Engineer: An exposed leucine at the end of a helix marks this site on DsrE, a bacterial sulfur reduction protein. The target sequence is: MAKKIAVLVTDRQGEALRMSVGLILLDDAVDVFVLGRKMEETEKNLLNFETMKEMDMNVYTNARENAEMKYLSTDEIAEKLAEYDHVLPY

The starting design is an 89-residue minibinder: SNPAEIARKLKEFEKKAREDIREAEEKIRELKEIGASEEDLEFLRKATEKFSAFLKKVPHDDPEKLSKIAEGLFDFLMEQIEKVRKKAQ

Structure prediction before any mutation:
């Protein structure tokens, strides 16, 4: 059975985004939650986010500044995290 | 970019992808020879299969972007292989 993984992108955005993309090679389902602030537009973060879009990954955020991501309130994210087998905070 | 240039870059990409897949497979065989567990080996084989499947799935209309995505994924795969190597040593 495939594991369902949530990656929480908080402090270490670059590492978290890179891990999220890499986990597609290792597991069948990975959703990404960009929390608390805008994704920094470094070259690395932009490439990883573009890769996530090409892979049709679900990317959520509670920061409205992340206009290309699906907005969920903090309470909605808390409820949604119960759907996952593993939650990887960064 | 003109169509002939895109086609040429796609062929270069496909050759590189085949070489990368062969390299991963060879390194996994080497890990077996040094005693890596079958659980770790199967994990890496599945990751290599997903790498190959992903490269066939991604749109091929921008070969430069495709190559950068593939390079990043392959680097991640090589890191996993190296972790297993260190564990087996």
């Amino acid at each position: 059975m495939a594991k369902k993984i949530a990656v929480l992108v908080t402090d270490r955005q670059g590492e978290a985004l890179r891990m999220s993309v890499g986990l597609i090679l290792l597991d069948d389902a990975v959703d990404v939650f960009v929390l608390g602030r805008k994704m920094e537009e470094t070259e690395k973060n932009l490439l990883n986010f573009e890769t996530m879009k090409e892979m049709d990954m679900n990317v959520y955020t509670n920061a409205r500044e992340n206009a290309e991501m699906k907005y969920l309130s903090t309470d909605e994210i808390a409820e949604k995290l119960a759907e996952y087998d593993h939650v990887l905070p960064y | 970019s003109n169509p002939a240039e895109i086609a040429r870059k796609l062929k270069e990409f496909e050759k590189k992808a085949r070489e990368d897949i062969r390299e991963a497979e060879e390194k996994i065989r080497e890990l077996k020879e040094i005693g890596a567990s079958e659980e770790d080996l199967e994990f890496l084989r599945k990751a290599t299969e997903k790498f190959s499947a992903f490269l066939k799935k991604v749109p091929h209309d921008d070969p430069e972007k495709l190559s950068k995505i593939a390079e990043g994924l392959f680097d991640f795969l090589m890191e996993q292989i190296e972790k297993v190597r260190k564990k087996a040593q």

How do they meet?

Analyst: That leucine is target L25, part of a nonpolar patch with charged residues around its rim. The binder lays its second and third helices across the patch. All the structures and binding effects here come from computation, with no measurement behind them.

Engineer: Binder F54, in the second helix, rests against target M55. What does F54->V do?

Analyst: It is predicted to improve binding, and this mutant becomes the incumbent, the design that further mutations build on. V54 keeps M55 and also reaches target I24. The compact side chain probably lets the helix settle more comfortably than the ring does.

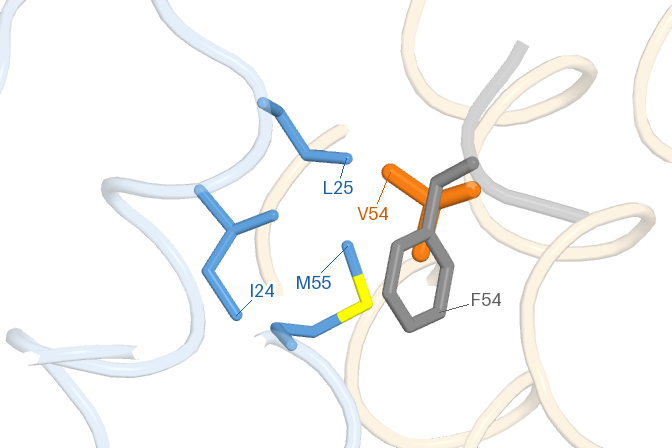
Binder F54->V near target I24, L25 and M55, with the old side chain gray, the new one orange and target residues blue. In every panel, a dashed line is a polar contact in that particular model; the text follows the consensus of the predictions, so the two can differ.

Engineer: In the third helix, binder L73 contacts target V21 and L25. What about L73->V?

Analyst: Predicted binding is weaker, so leucine stays. V73 holds L25 but loses V21, which suggests that valine is too short to span this part of the patch.

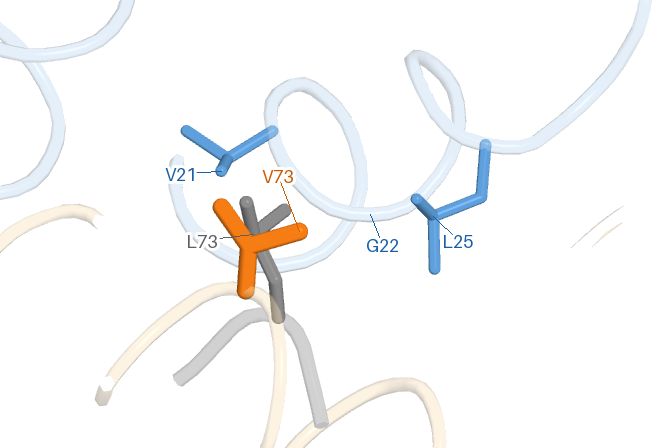
Binder L73->V with target V21, G22 and L25.

Engineer: Binder K57, in the second helix, lies against target M55. How does K57->A fare?

Analyst: That mutant is far less likely to bind, by the model. A57 makes no lasting contact with the target. Lysine has a long hydrocarbon stem beneath its charge, and that stem probably helps cover the methionine.

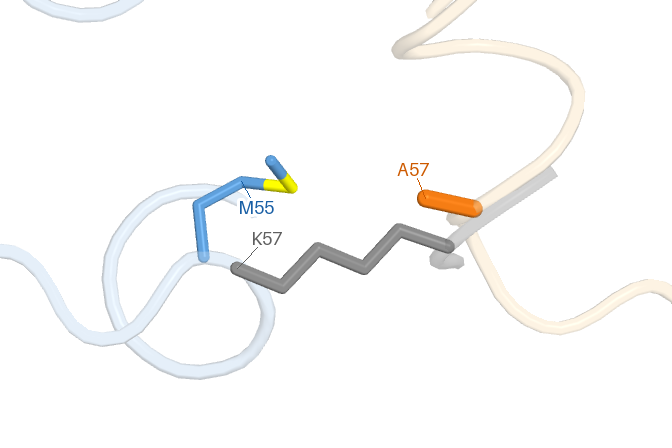
Binder K57->A beside target M55.

Engineer: On the same helix, binder K50 leans on target L25. What happens with K50->Y?

Analyst: It is computed to be strongly unfavorable. The binder can no longer be placed reliably on the target, so there are no new contacts to interpret. A rigid ring may not fit where a flexible lysine does.

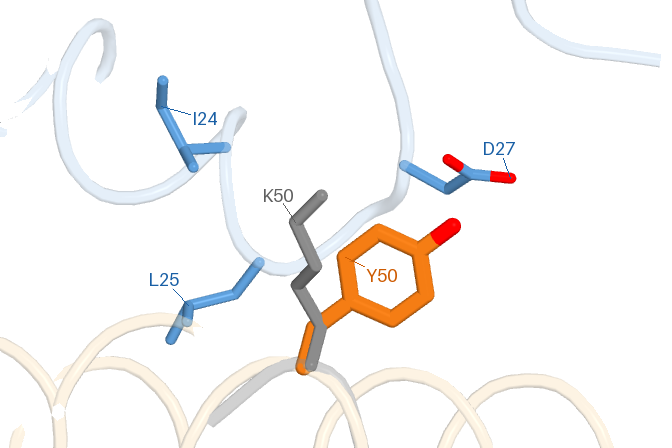
Binder K50->Y near target I24, L25 and D27.

Engineer: Binder K65, in the third helix, touches target E50 and forms a salt bridge with it. And K65->R?

Analyst: Predicted binding is essentially unchanged, and the incumbent keeps lysine. R65 pairs with target E54 instead, apparently trading one acidic partner for another of similar worth.

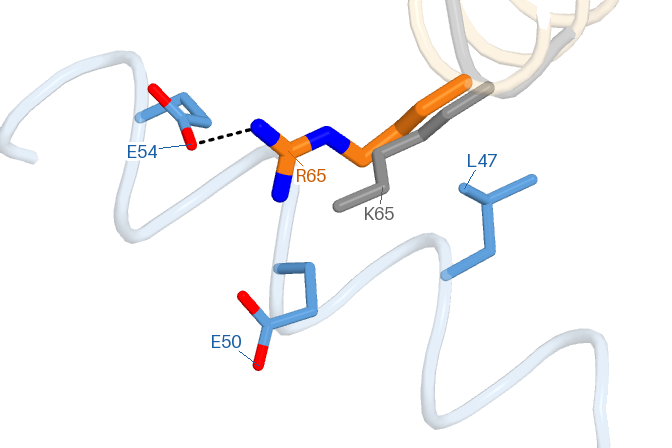
Binder K65->R with target L47, E50 and E54.

Engineer: Farther along that helix, binder E79 has a salt bridge to target R18. What follows from E79->Y?

Analyst: The mutation is predicted to impair binding. Y79 finds no steady partner on the target. A neutral ring cannot replace the negative charge facing the arginine, which is the likely cost.

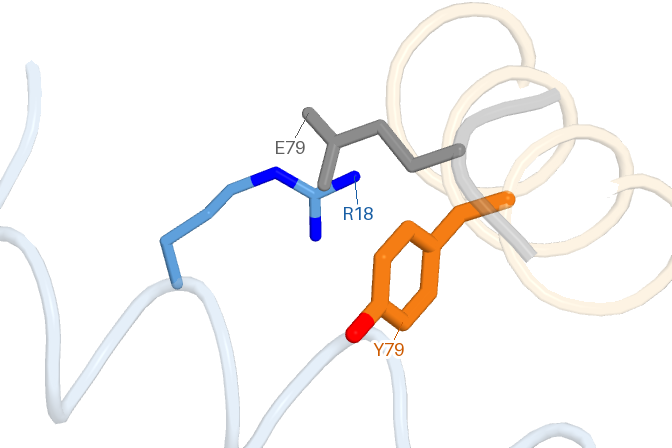
Binder E79->Y and target R18.

Engineer: Binder V58, in the loop after the second helix, only grazes target M55. What does V58->L give?

Analyst: Predicted binding is much stronger, and the incumbent now carries L58 along with V54. Leucine sits firmly against M55, probably because its extra reach closes a gap. Binder K68 loses its contact with target L47, but the gain seems to outweigh that.

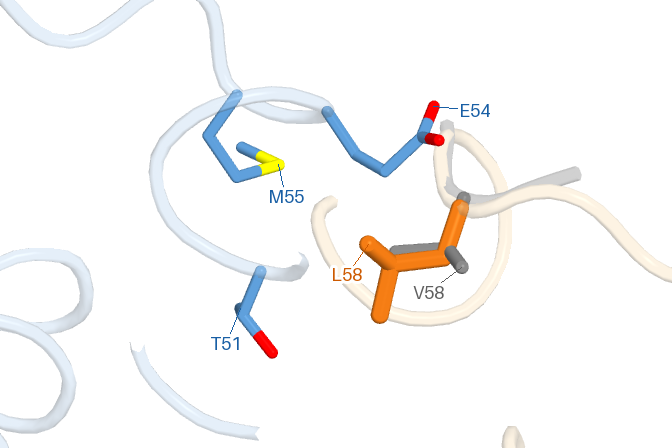
Binder V58->L near target T51, E54 and M55.

Engineer: Back at binder K50, still against target L25, how does K50->E compare with this incumbent?

Analyst: It is computed to be unfavorable. E50 still contacts L25, but it brings a negative charge close to target D27, so repulsion is a plausible cause. Contacts also shift elsewhere: binder K68 replaces K65 on target L47, and binder I69 meets target T51.

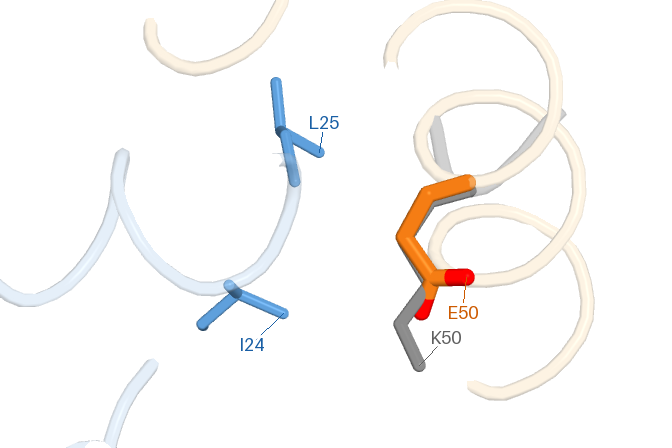
Binder K50->E beside target I24 and L25.

Engineer: In the loop, binder P59 sits against target E54. What is the effect of P59->R?

Analyst: By the model, binding becomes far less likely. Despite the opposite charges, R59 only brushes E54. Binder L58 also comes off target M55, although binder K50 gains target I24. Proline's rigidity may hold the loop in the shape that presents L58.

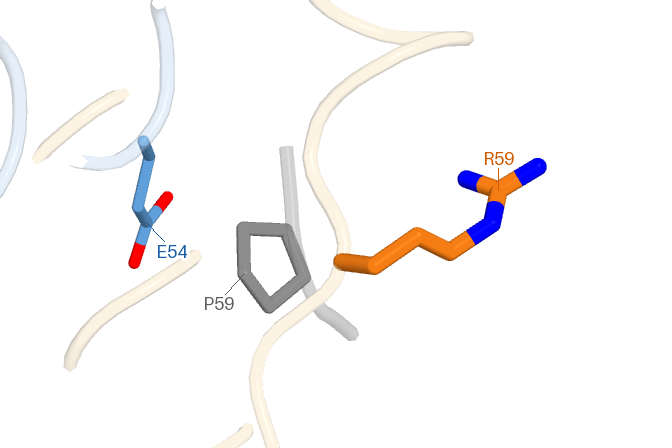
Binder P59->R with target E54.

Engineer: Binder V54 is in contact with target M55. Suppose the mutation is V54->I.

Analyst: Predicted binding weakens. I54 merely skims target I24, L25 and M55, and binder K57 and L58 both lose M55. New salt bridges, from binder K50 to target D27 and binder K65 to target E54, do not make up for it. The added bulk probably nudges this end of the helix away from the methionine.

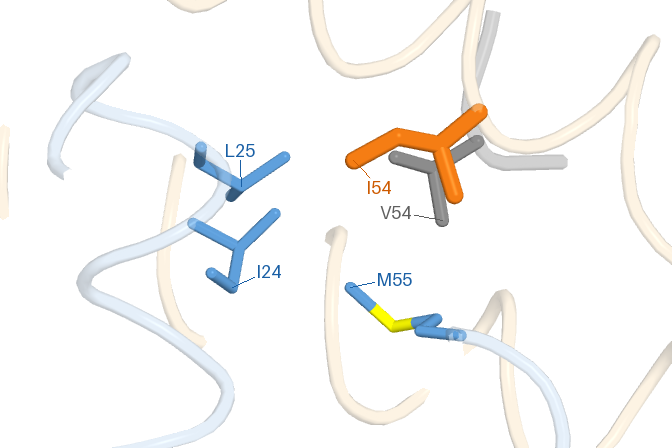
Binder V54->I among target I24, L25 and M55.

Engineer: Binder F76, in the third helix, covers target M19, G22 and L26. How does F76->N turn out?

Analyst: It is predicted to impair binding severely. N76 retains only G22, and other contacts loosen, including binder K57 on target M55. Glycine has no side chain and leaves a hollow on a helix, which a broad ring probably fills far better than a small amide.

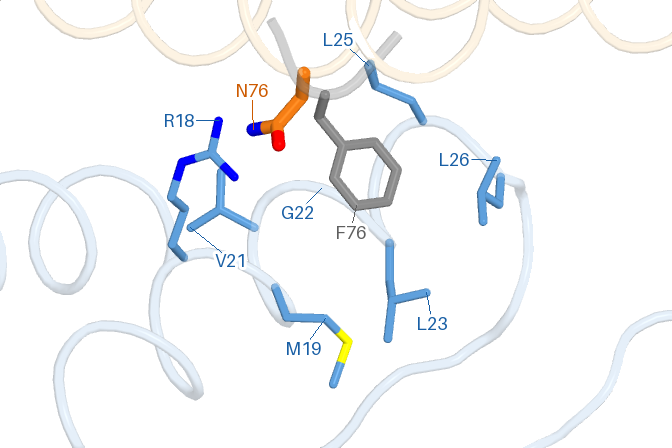
Binder F76->N with target M19, G22, L26 and their neighbors.

Engineer: Binder L58 presses against target M55. What about its isomer, in L58->I?

Analyst: This mutant is less likely to bind, by the model. I58 has no stable contact with the target. Isoleucine branches next to the backbone, as valine does, while leucine branches farther out, and that shape appears to be what reaches M55.

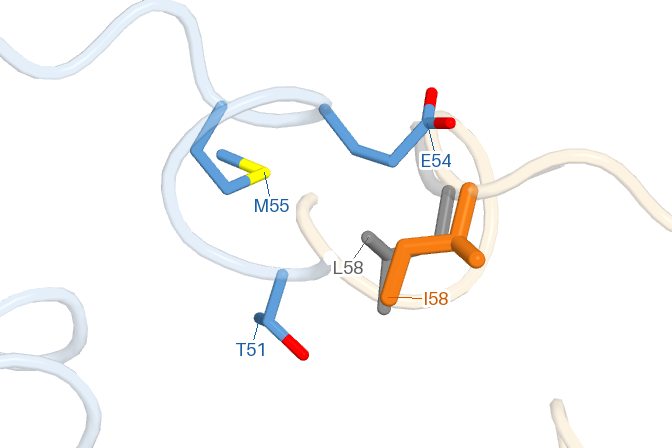
Binder L58->I beside target T51, E54 and M55.

Engineer: Binder L73 still meets target V21 and L25. What is the prediction for L73->H?

Analyst: Predicted binding is much weaker. H73 keeps both and adds target I24, while binder K65 loses its salt bridge to target E50. The wider contact is probably outweighed by burying polar ring nitrogens against side chains that cannot hydrogen-bond to them.

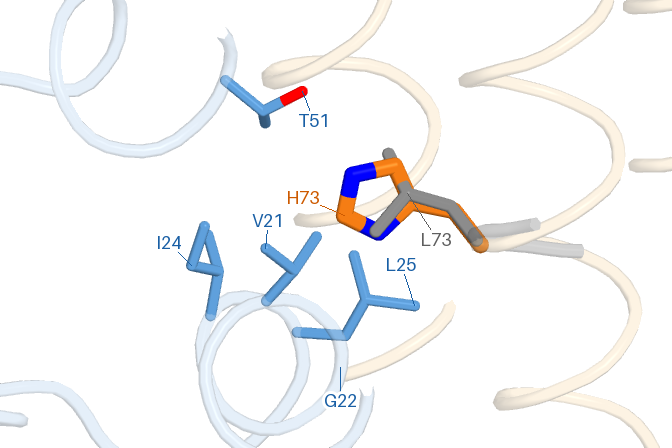
Binder L73->H among target V21, G22, I24, L25 and T51.

Engineer: In the incumbent, binder K68 on the third helix forms a salt bridge with target E43. Does K68->L matter?

Analyst: It is computed to be about neutral, so K68 remains. L68 gives up the bridge and only lightly touches target L47. Neither interaction seems to contribute much at this edge of the site.

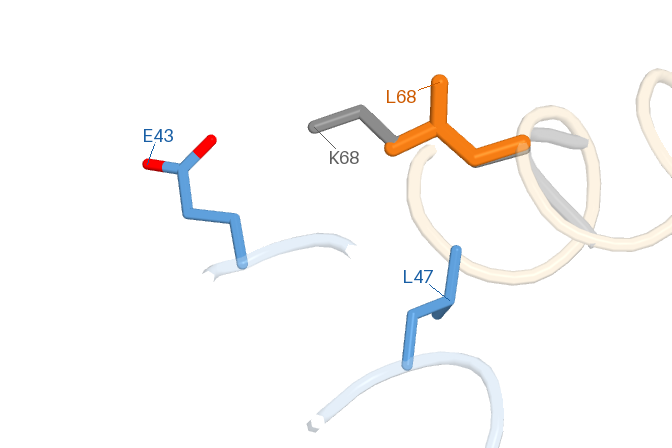
Binder K68->L near target E43 and L47.

Engineer: Binder A47, in the second helix, makes glancing contact with target L25 and L26. What comes of A47->I?

Analyst: The mutation is predicted to impair binding. I47 packs more fully against both leucines, so the contacts alone do not explain the result.

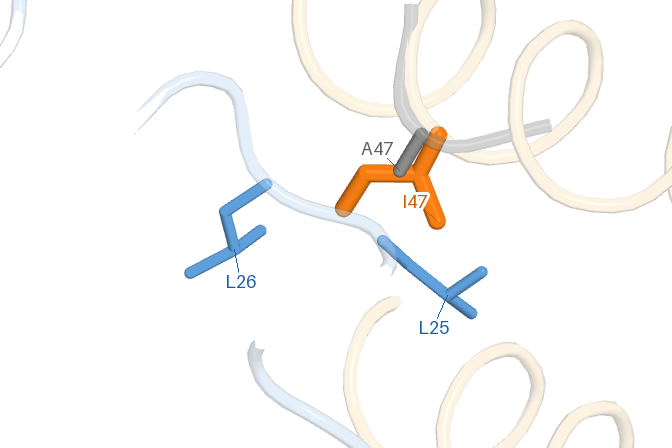
Binder A47->I with target L25 and L26.

Engineer: Take binder K50 again, lying along target L25. How does K50->V do?

Analyst: It is computed to be highly unfavorable. V50 still touches L25, so the contacts show no clear cause. Taken with the tyrosine and glutamate mutants, it suggests that this position benefits from lysine's combination of length, flexibility and positive charge near target D27.

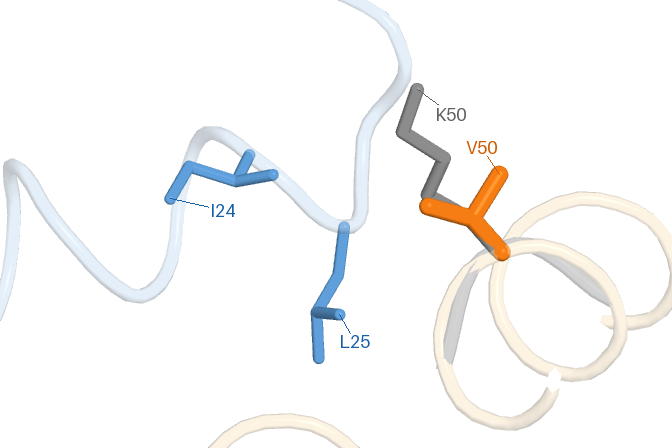
Binder K50->V near target I24 and L25.

Engineer: And V54->P, where the binder's valine rests on target M55?

Analyst: The mutant is much less likely to bind, by the model. No trustworthy bound arrangement emerges. Proline is close to valine in size but lacks the backbone hydrogen that a helix uses for bonding, so it probably distorts the second helix.

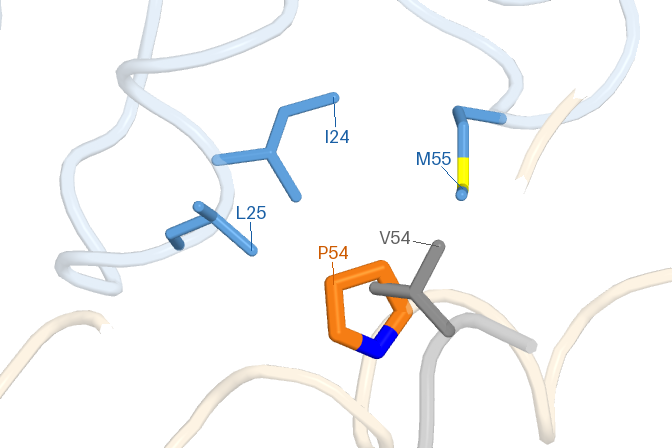
Binder V54->P with target I24, L25 and M55.

Engineer: With binder L73 against target V21 and L25, what does L73->F do?

Analyst: It is computed to be favorable, and F73 joins the incumbent. The ring keeps V21 and L25 and extends to target I24 and T51. Set beside valine and histidine, this suggests that the position needs a side chain both large and nonpolar.

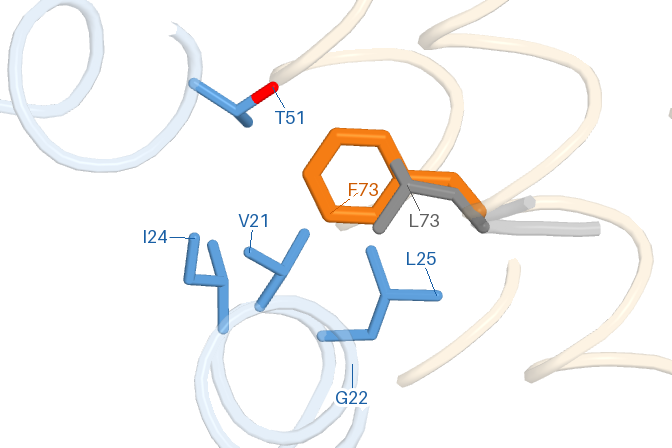
Binder L73->F surrounded by target V21, G22, I24, L25 and T51.

Engineer: Binder F76 now lies over target M19, G22, L23 and L26. What about F76->Q?

Analyst: Predicted binding is far weaker, so phenylalanine stays. Q76 touches target R18 and G22 and hydrogen-bonds to the R18 backbone, but it loses M19, L23 and L26. Binder F51 also leaves target L25, while binder K50 gains target I24. The hydrogen bond apparently cannot repay the lost nonpolar coverage.

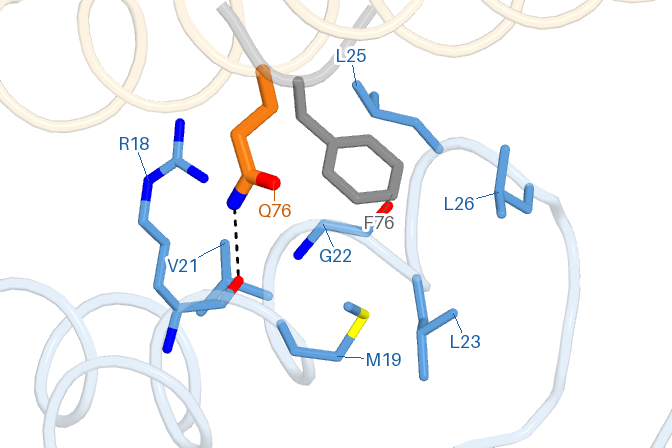
Binder F76->Q with target R18, M19, G22, L23, L26 and nearby residues.

Engineer: Which design comes out best overall?

Analyst: The one carrying F54->V, V58->L and L73->F. Its predicted binding is much stronger than the starting design's, and its interface is modelled with confidence. Its sequence is: SNPAEIARKLKEFEKKAREDIREAEEKIRELKEIGASEEDLEFLRKATEKFSAVLKKLPHDDPEKLSKIAEGFFDFLMEQIEKVRKKAQ

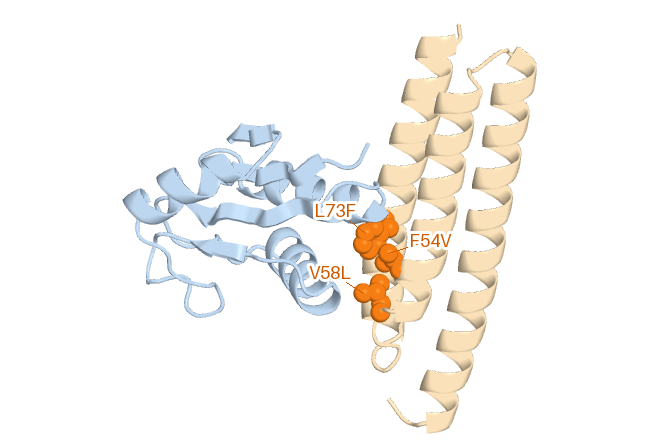
The whole final complex, with the target pale blue, the binder pale orange and the side chains that differ from the start as orange spheres.

Engineer: So what does this target want from a binder?

Analyst: The predictions favor closely fitted nonpolar side chains in two neighboring areas. On the binder's third helix, phenylalanines at 73 and 76 cover the target's stretch from M19 to L26. Around target M55, they favor a compact valine at binder 54, the long stem of lysine at 57 and leucine at 58, with proline at 59 probably setting the loop.

At the rim, they favor binder K50 along target L25 and binder E79 opposite target R18. Binder 47 does better as alanine than isoleucine, while arginine at 65 and leucine at 68 make little difference.

They argue against polar side chains at binder 73 or 76, shortening 57 or 73, extra bulk or proline at 54, branching next to the backbone at 58, and negative charge near target D27. Added contact is no guarantee of stronger predicted binding: a side chain also has to suit the surface chemically and leave its neighbors seated.